# A minibinder for a transglycosylase SLT domain

The target is a transglycosylase SLT domain-containing protein from Burkholderiales.

Target sequence: MKPLFLSSLLLSTMLMTSAPVVAFDLSNTPYHVVGTEKGLDPLLLYSVSLAESAFGSSEKGKIGPHAWTIRGNQAHYAASKEEAERTLRQYLDSGFNGVDVGLMQINVKWNGSRVSSPYELLDPMTNVRVAADVLNEAIASSPDDLILGIGRYHHWTEEARARNYGERVLAIYQNLKNLIKGEFR

Starting binder: SLEKEKLIKKLKKELKQIVREASPDGKVSKEDDELIDAMVKLLQVKASKLTIEKLKELIKDAKEIVRKYKADPEYDANDAFQEFHVKVRKKLQ

The two are predicted to dock like this:
């Protein structure tokens, strides 16, 4: 199980208590572009990216998705794309392809065939685009139960894990919607 | 199509039978059921993009994967589902 539980809880608390947070605007981001292309709510895509790659300090009010995240046997939050490429290369050269890449933590072993090269997953637009296809597929598998559908982004076969993930993503999503609504009301 | 829906429904029954035959107590566990459901749901989602011939090939793959899952304690339900998912994507390319 990924150690996302603690990060998700901390992130949710921070988002609820921040005032005044930088105006939350997803226009001109991959989430907006891809959400429009794929028929997905950009805020939902962003919420998944927070569940997957949130990084930073809650004390400094700077937690967000991290584009240069490589997760193999441990998490690497690279300072640059070039550093992330070197880290990814080290995993792949060692024969370890069970590595998660980028904003949406795309697994190379299981989802690498969606791109021509695993290094393409470091591009934020490509990463979110692949993730949106995965998410749409998951949601379509459970049209009457959105929690389970979203949860299948993370885990298809174990329903309890899928529901736990879906609940976490929707909690992040609702917290962000409430924060945005409070800012403009 | 109706033909594809019939093939997928038949597969669900066949996968449960494979599991029962491979299980010491003749039962389908919760984990077994969850794997079978996930594989069937994936095919249902993708059915409109698959020819009958490709669907039949994936049905054979699904049975083989479930047999491997029951035979190898190191090959768990997530491994089985993910391998099947890769095979489905390859048939769509």
């Amino acid at each position: 199980m990924k150690p996302l539980f603690l990060s998700s809880l901390l992130l949710s608390t921070m988002l609820m208590t921040s005032a005044p947070v930088v105006a939350f605007d997803l226009s001109n981001t991959p989430y907006h572009v891809v959400g429009t292309e794929k028929g997905l709510d950009p805020l939902l895509l962003y919420s998944v990216s927070l569940a997957e790659s949130a990084f930073g300090s809650s004390e400094k009010g700077k937690i967000g998705p991290h584009a240069w995240t490589i997760r193999g046997n441990q998490a690497h939050y690279a300072a640059s794309k070039e550093e992330a490429e070197r880290t990814l290369r080290q995993y792949l050269d060692s024969g370890f392809n069970g590595v998660d890449v980028g904003l949406m933590q795309i697994n190379v072993k299981w989802n690498g065939s969606r791109v021509s090269s695993p290094y393409e997953l470091l591009d934020p637009m490509t990463n979110v685009r692949v993730a949106a296809d995965v998410l749409n597929e998951a949601i379509a598998s459970s049209p009457d139960d959105l929690i389970l559908g979203i949860g299948r982004y993370h885990h298809w076969t174990e329903e309890a894990r899928a529901r736990n993930y879906g609940e976490r993503v929707l909690a992040i999503y609702q917290n962000l919607k409430n924060l945005i609504k409070g800012e403009f009301r | 199509s109706l033909e594809k829906e019939k093939l997928i429904k038949k597969l669900k029954k066949e996968l449960k039978q494979i599991v029962r035959e491979a299980s010491p107590d003749g039962k389908v566990s919760k984990e077994d059921d969850e794997l079978i459901d996930a594989m069937v749901k994936l095919l249902q989602v993708k059915a409109s993009k698959l020819t009958i011939e490709k669907l039949k090939e994936l049905i054979k793959d699904a049975k083989e994967i479930v047999r491997k899952y029951k035979a190898d304690p190191e090959y768990d339900a997530n491994d089985a589902f993910q391998e099947f998912h890769v095979k489905v994507r390859k048939k769509l390319q």

All structures and binding effects here are computed estimates that await experimental confirmation.

## Around the target's W156 and W110

The first mutant carries A38V in the binder's second helix, where alanine rests against the target's W156. The predicted effect on binding, judged against the starting design, is an improvement. Valine keeps that contact and the binder's A77 now meets target T157, although binder L42 leaves W156 and binder V45 leaves target S141. The larger side chain may seat the helices slightly differently. This mutant becomes the working design.

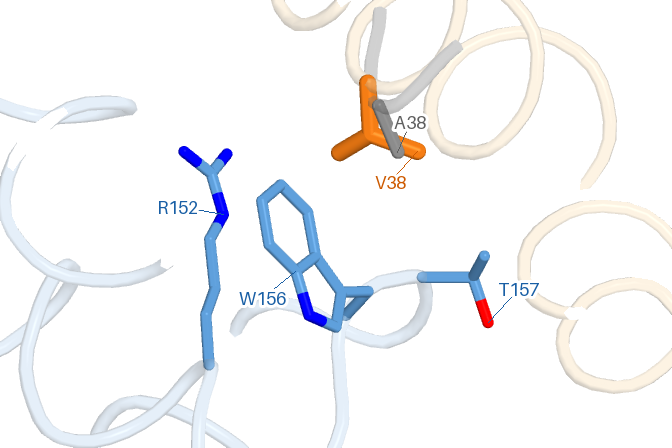
A38V beside target R152, W156 and T157, with the old side chain gray, the new one orange and target residues blue. The close-ups each come from a single predicted structure, whose polar contacts are dashed; some don't hold up in repeat predictions, and the text doesn't count them.

The next mutant combines E34H, V38H, F81S and R89N. On the target, the original residues respectively sit near the like-charged E159, touch W156, lie against W156 and T157, and hydrogen-bond to S113 and the W110 backbone. The computed verdict is that binding deteriorates sharply. No reliable bound arrangement emerges. Losing both an aromatic ring and the arginine's hydrogen bonds could explain this, but the four effects cannot be separated.

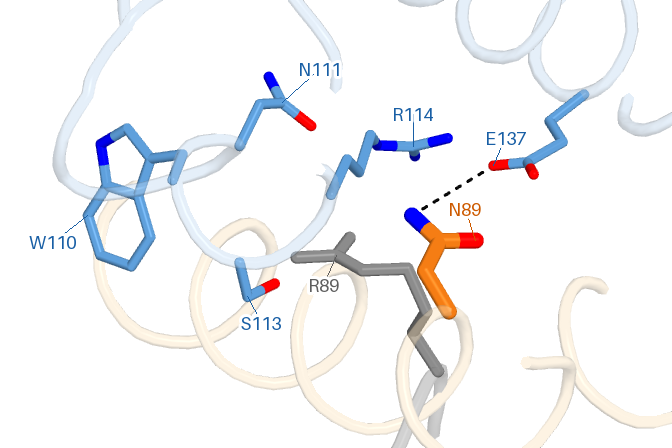
R89N with target W110, N111, S113, R114 and E137.

R89A alone shortens that fourth-helix arginine, which also lies against the target's R114 despite their shared charge. What it produces is much weaker predicted binding, with no convincing placement on the target. Alanine has neither the reach nor the side-chain donors to engage W110 and S113, so those bonds and the packing probably outweigh any repulsion from R114.

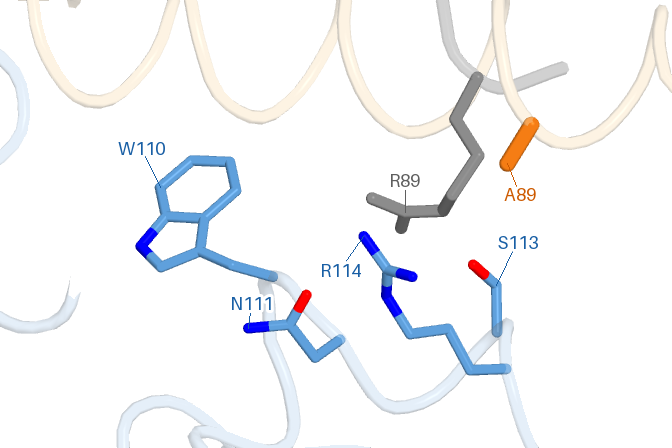
R89A with target W110, N111, S113 and R114.

## The target's H155–T157 loop

N78E replaces a fourth-helix asparagine that touches the target's H155. The model suggests that it leaves affinity far higher than before. Glutamate lies against both H155 and W156, accepts hydrogen bonds from the backbone of W156 and T157, and bonds further with T157, including through its own backbone. A carboxylate suits a loop's exposed NH groups, and the extra methylene probably brings it within reach. N78E joins the working design.

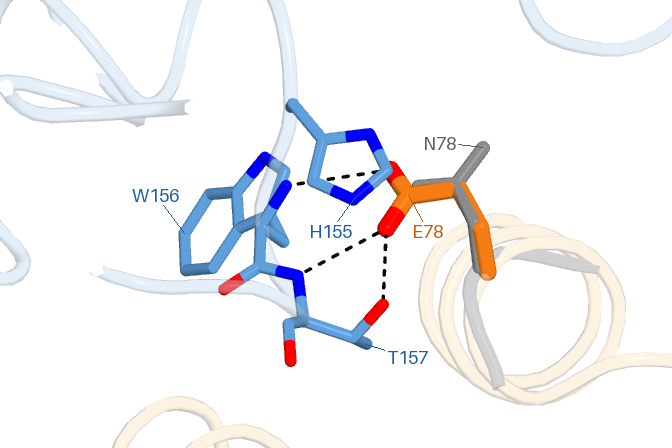
N78E with target H155, W156 and T157.

F81H changes the neighboring ring that rests on target W156 and T157. Once it is made, the modelled interaction is undermined. Histidine keeps both contacts, and binder H85 now leans on target E137, so no partner is lost. The smaller, more polar ring is probably a poorer match for tryptophan. Phenylalanine stays.

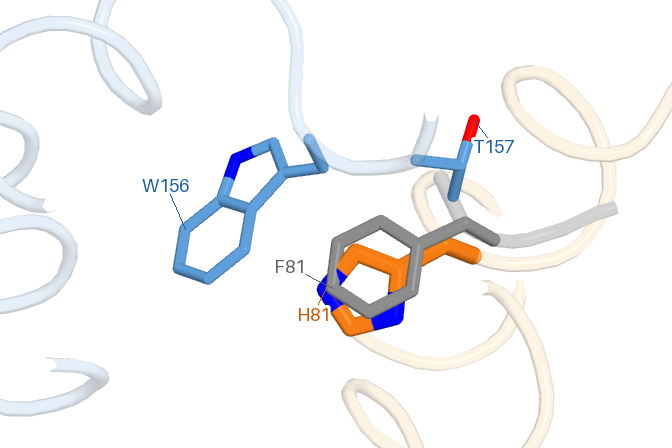
F81H with target W156 and T157.

L58A trims a third-helix leucine that has no persistent contact with the target. It is expected to leave affinity essentially intact. Alanine makes no lasting contact either, consistent with a position outside the interface, and the mutation is not kept.

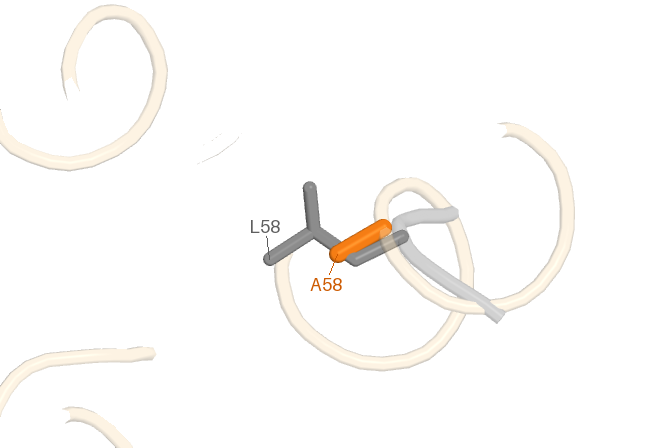
L58A, with no target residue near enough to draw.

E78P replaces the glutamate bonded to the target's W156 and T157. Its predicted effect on binding is a large reduction. Proline only grazes T157 and E158. It lacks both a carboxylate and a backbone NH, which likely explains the missing hydrogen bonds.

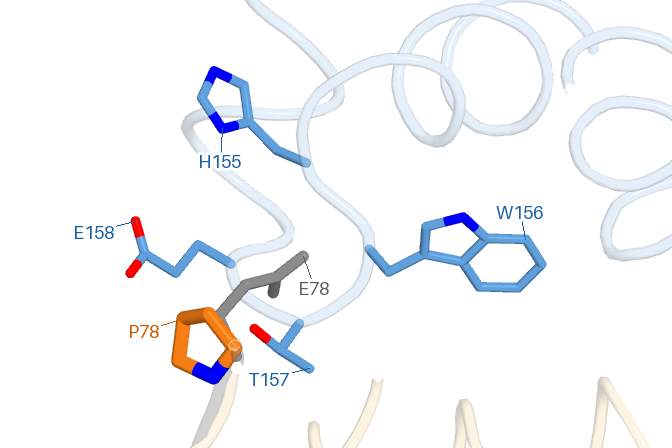
E78P with target H155, W156, T157 and E158.

## Across the binder's second and fourth helices

E34L, V45T, V86Y and R89E come together. Binder E34 brushes the target's T157–E159, V45 brushes A140 and S141, V86 rests on W110, and R89 bonds to W110 and S113. Here the prediction is that binding falls steeply, and the complex has no dependable geometry. Glutamate might complement target R114, but it cannot donate arginine's hydrogen bonds. That is one plausible cause among four changes.

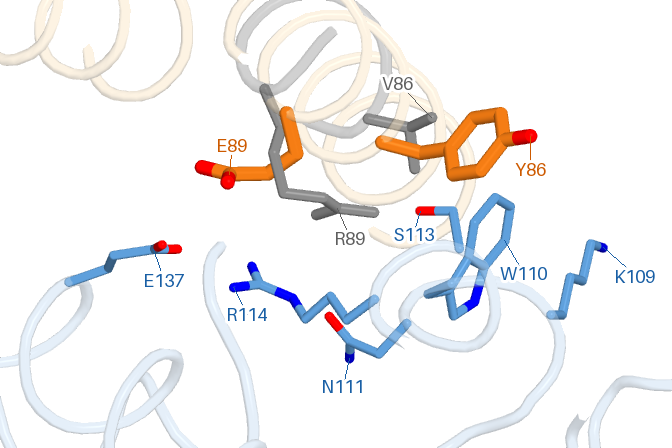
R89E and V86Y with target K109, W110, N111, S113, R114 and E137.

Another mutant carries K41R, A77L, E78Q and H85Q. Binder K41 touches target S141, A77 touches T157, E78 grips the adjoining loop, and H85 hydrogen-bonds to E137. The set produces far weaker computed binding, again without a trustworthy pose. Neutralizing E78 may loosen its hold and leucine may crowd T157, though neither is tested alone.

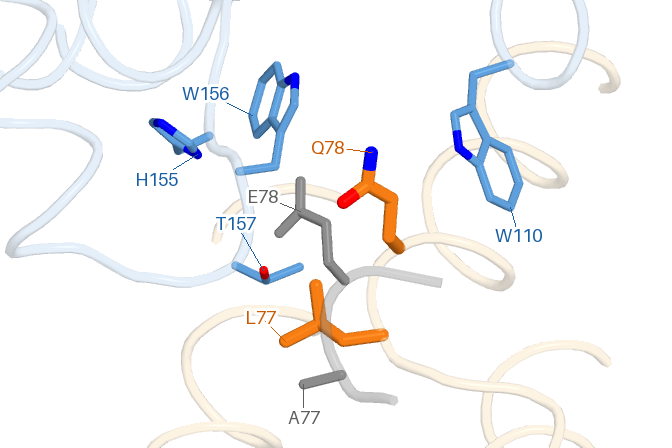
E78Q and A77L with target W110, H155, W156 and T157.

E78D, D79E, F81L and R89Q alter the binder's two contacts with the target loop, an aspartate against target W110, and the arginine bonded to W110 and S113. The model puts affinity far lower than before and cannot place the binder with confidence. Aspartate keeps the charge at 78 but shortens its reach, while the ring at 81 and the guanidinium at 89 both disappear. Any of these could contribute.

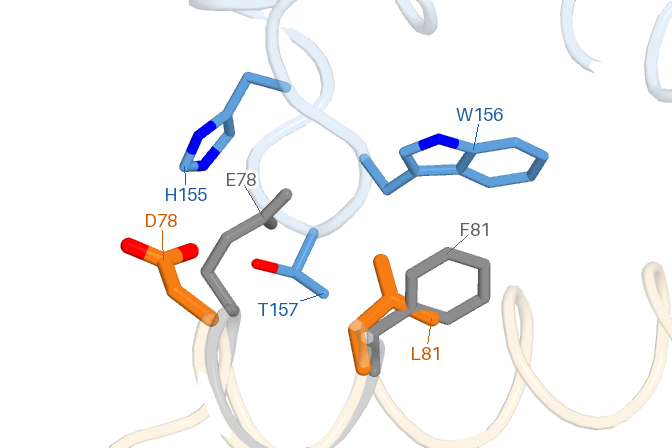
E78D and F81L, laid onto the earlier design's pose, with target H155, W156 and T157.

## Near the target's E137 and S141

K46F replaces a second-helix lysine that forms a salt bridge with target E137 in the starting design but by now only skims it. Once the change is made, the predicted interaction is about as strong as in the working design. Phenylalanine settles against E137, while binder D79 loses touch with target W110. The gain and loss may cancel, and the mutation is not adopted here.

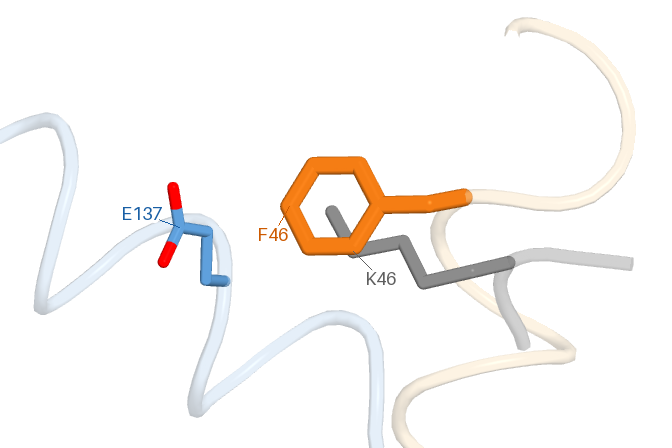
K46F with target E137.

K41F, V45G, F81M and Q82R change binder residues that respectively touch target S141, brush A140 and S141, rest on W156 and T157, and touch W110. Together they are expected to lower affinity greatly. M81 and R82 keep their partners, and R82 adds a hydrogen bond to the target's H154 backbone. However, positions 41 and 45 lose steady contact, and binder H85 trades its E137 bond for contact with W156. The new bond apparently cannot make up for the other changes.

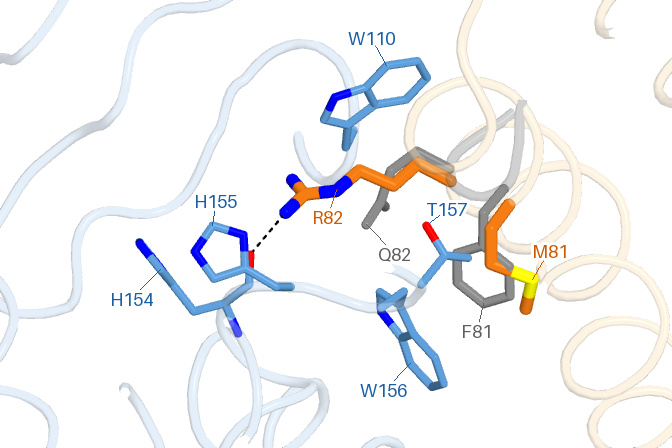
Q82R and F81M with target W110, H154, H155, W156 and T157.

H85K replaces the histidine that hydrogen-bonds to target E137. Its computed effect on binding is roughly neutral. Lysine lies against target W156 and near the like-charged R114 instead, suggesting that the E137 bond is dispensable. Histidine is retained.

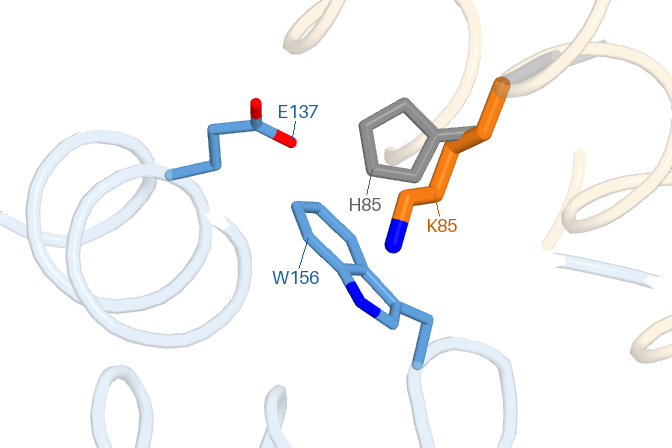
H85K with target E137 and W156.

## From the target's R114 to its loop

L35M, K41N, F81Y and R89K alter a faint contact with target T157, a contact with S141, the ring on W156 and T157, and the bonds to W110 and S113. The forecast is that binding deteriorates severely. M35 now rests on T157, and N41 and Y81 keep their partners. K89 stays against target R114 but makes neither hydrogen bond. It seems to keep the repulsion without the compensation, although the other mutations may share the cost.

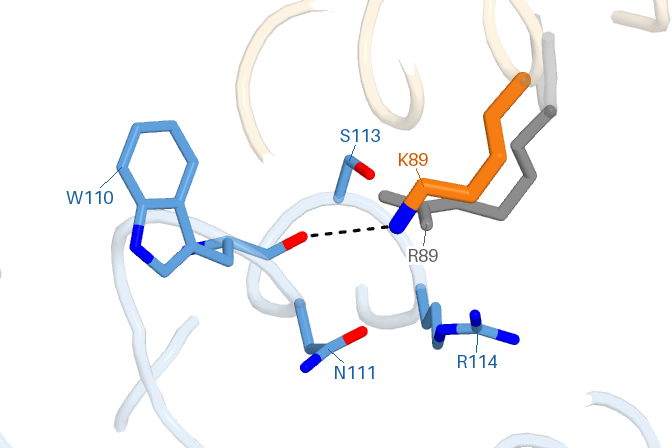
R89K with target W110, N111, S113 and R114.

V38A, K54Q, E78Q and H85R change the valine on target W156, a third-helix lysine without steady target contact, the loop-binding glutamate and the histidine bonded to E137. They produce much weaker predicted binding. A38 still touches W156, and R85 forms a salt bridge with E137, though close to target R114. Binder L42 gains contact with E137 and W156, and K46 with E137, while A77 leaves T157. Q78 keeps H155 and a hydrogen bond to T157 but loses the bonds to the loop's backbone, a likely reason for the decline.

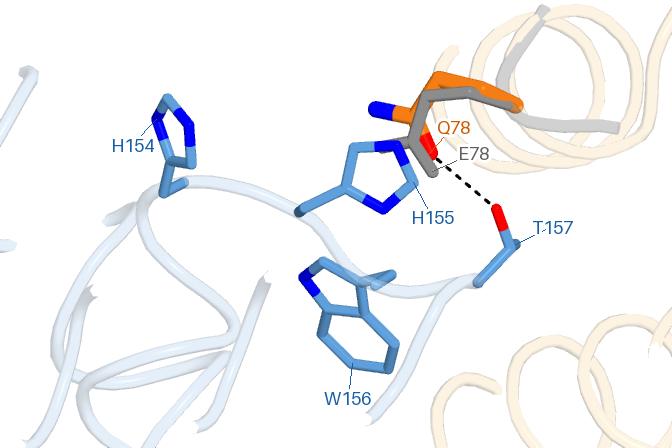
E78Q with target H154, H155, W156 and T157.

H85N puts a shorter polar side chain in place of the histidine bonded to target E137. The model leaves affinity about where it was. Asparagine has no lasting target contact, which, as with lysine, suggests that this position contributes little. The working design is unchanged.

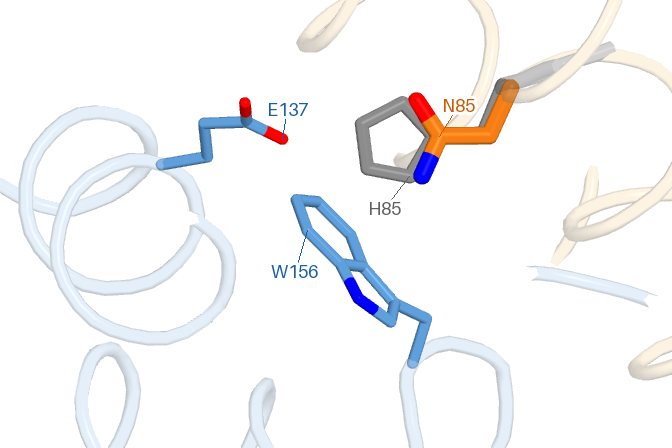
H85N with target E137 and W156.

V38A, K46F, I59M and D79E replace the valine on target W156, the lysine skimming E137, a third-helix isoleucine without steady target contact, and the aspartate against W110. With these made, the modelled interaction is strengthened. A38 stays on W156, F46 rests on E137, and E79 keeps W110 while adding a salt bridge to target K109. M59 remains out of contact. Binder D37 pairs with target R152, and binder L42 returns to W156.

Glutamate's longer reach may help, and alanine may let L42 approach. Yet valine was favored at 38 earlier and K46F alone was neutral, so the gain belongs to the combination. All four mutations are kept.

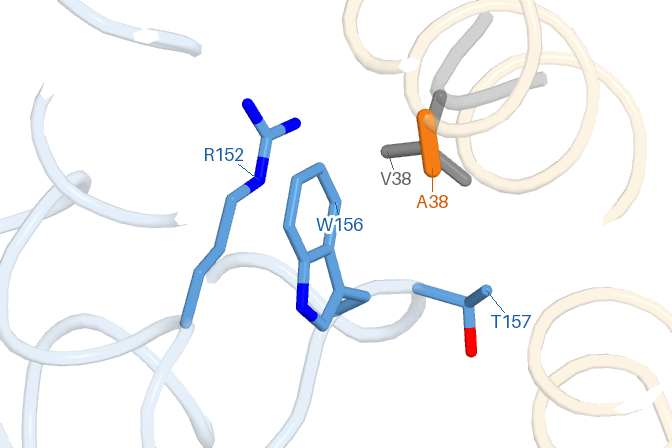
V38A with target R152, W156 and T157.

## The assembled interface

This last mutant is the best design overall, with a confidently modelled interface and far stronger predicted binding than the start. It differs from the starting binder by K46F, I59M, N78E and D79E.

Final binder: SLEKEKLIKKLKKELKQIVREASPDGKVSKEDDELIDAMVKLLQVFASKLTIEKLKELMKDAKEIVRKYKADPEYDAEEAFQEFHVKVRKKLQ

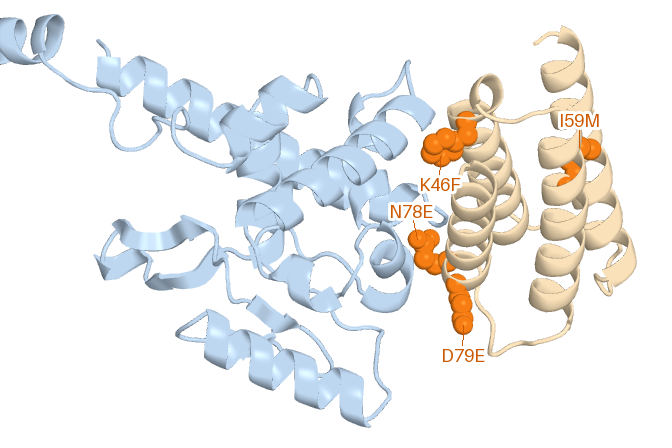
The final complex, with the target pale blue, the binder pale orange and side chains that differ from the start as orange spheres.

The predictions favor a fourth helix held at two sites. Glutamate at binder position 78 engages the backbone of the target's W156–T157 loop, and arginine at 89 bonds to target W110 and S113. Between them, phenylalanine at 81 covers W156 and T157 better than histidine does.

In supporting roles, the favored design sets small or aliphatic residues at binder positions 38, 42, 45 and 77 against the target's W156, A140, S141 and T157. Acidic residues at 37 and 79 pair with target R152 and K109. Positions 46 and 85, beside target E137, tolerate some variety, as does 58 away from the interface.

The predictions argue against proline at 78, alanine at 89 and histidine at 81. Even conservative substitutes, such as glutamine or aspartate at 78 and lysine at 89, appear only in mutants that fare badly, though always alongside other changes. Reach and hydrogen-bond geometry seem to matter here beyond charge alone.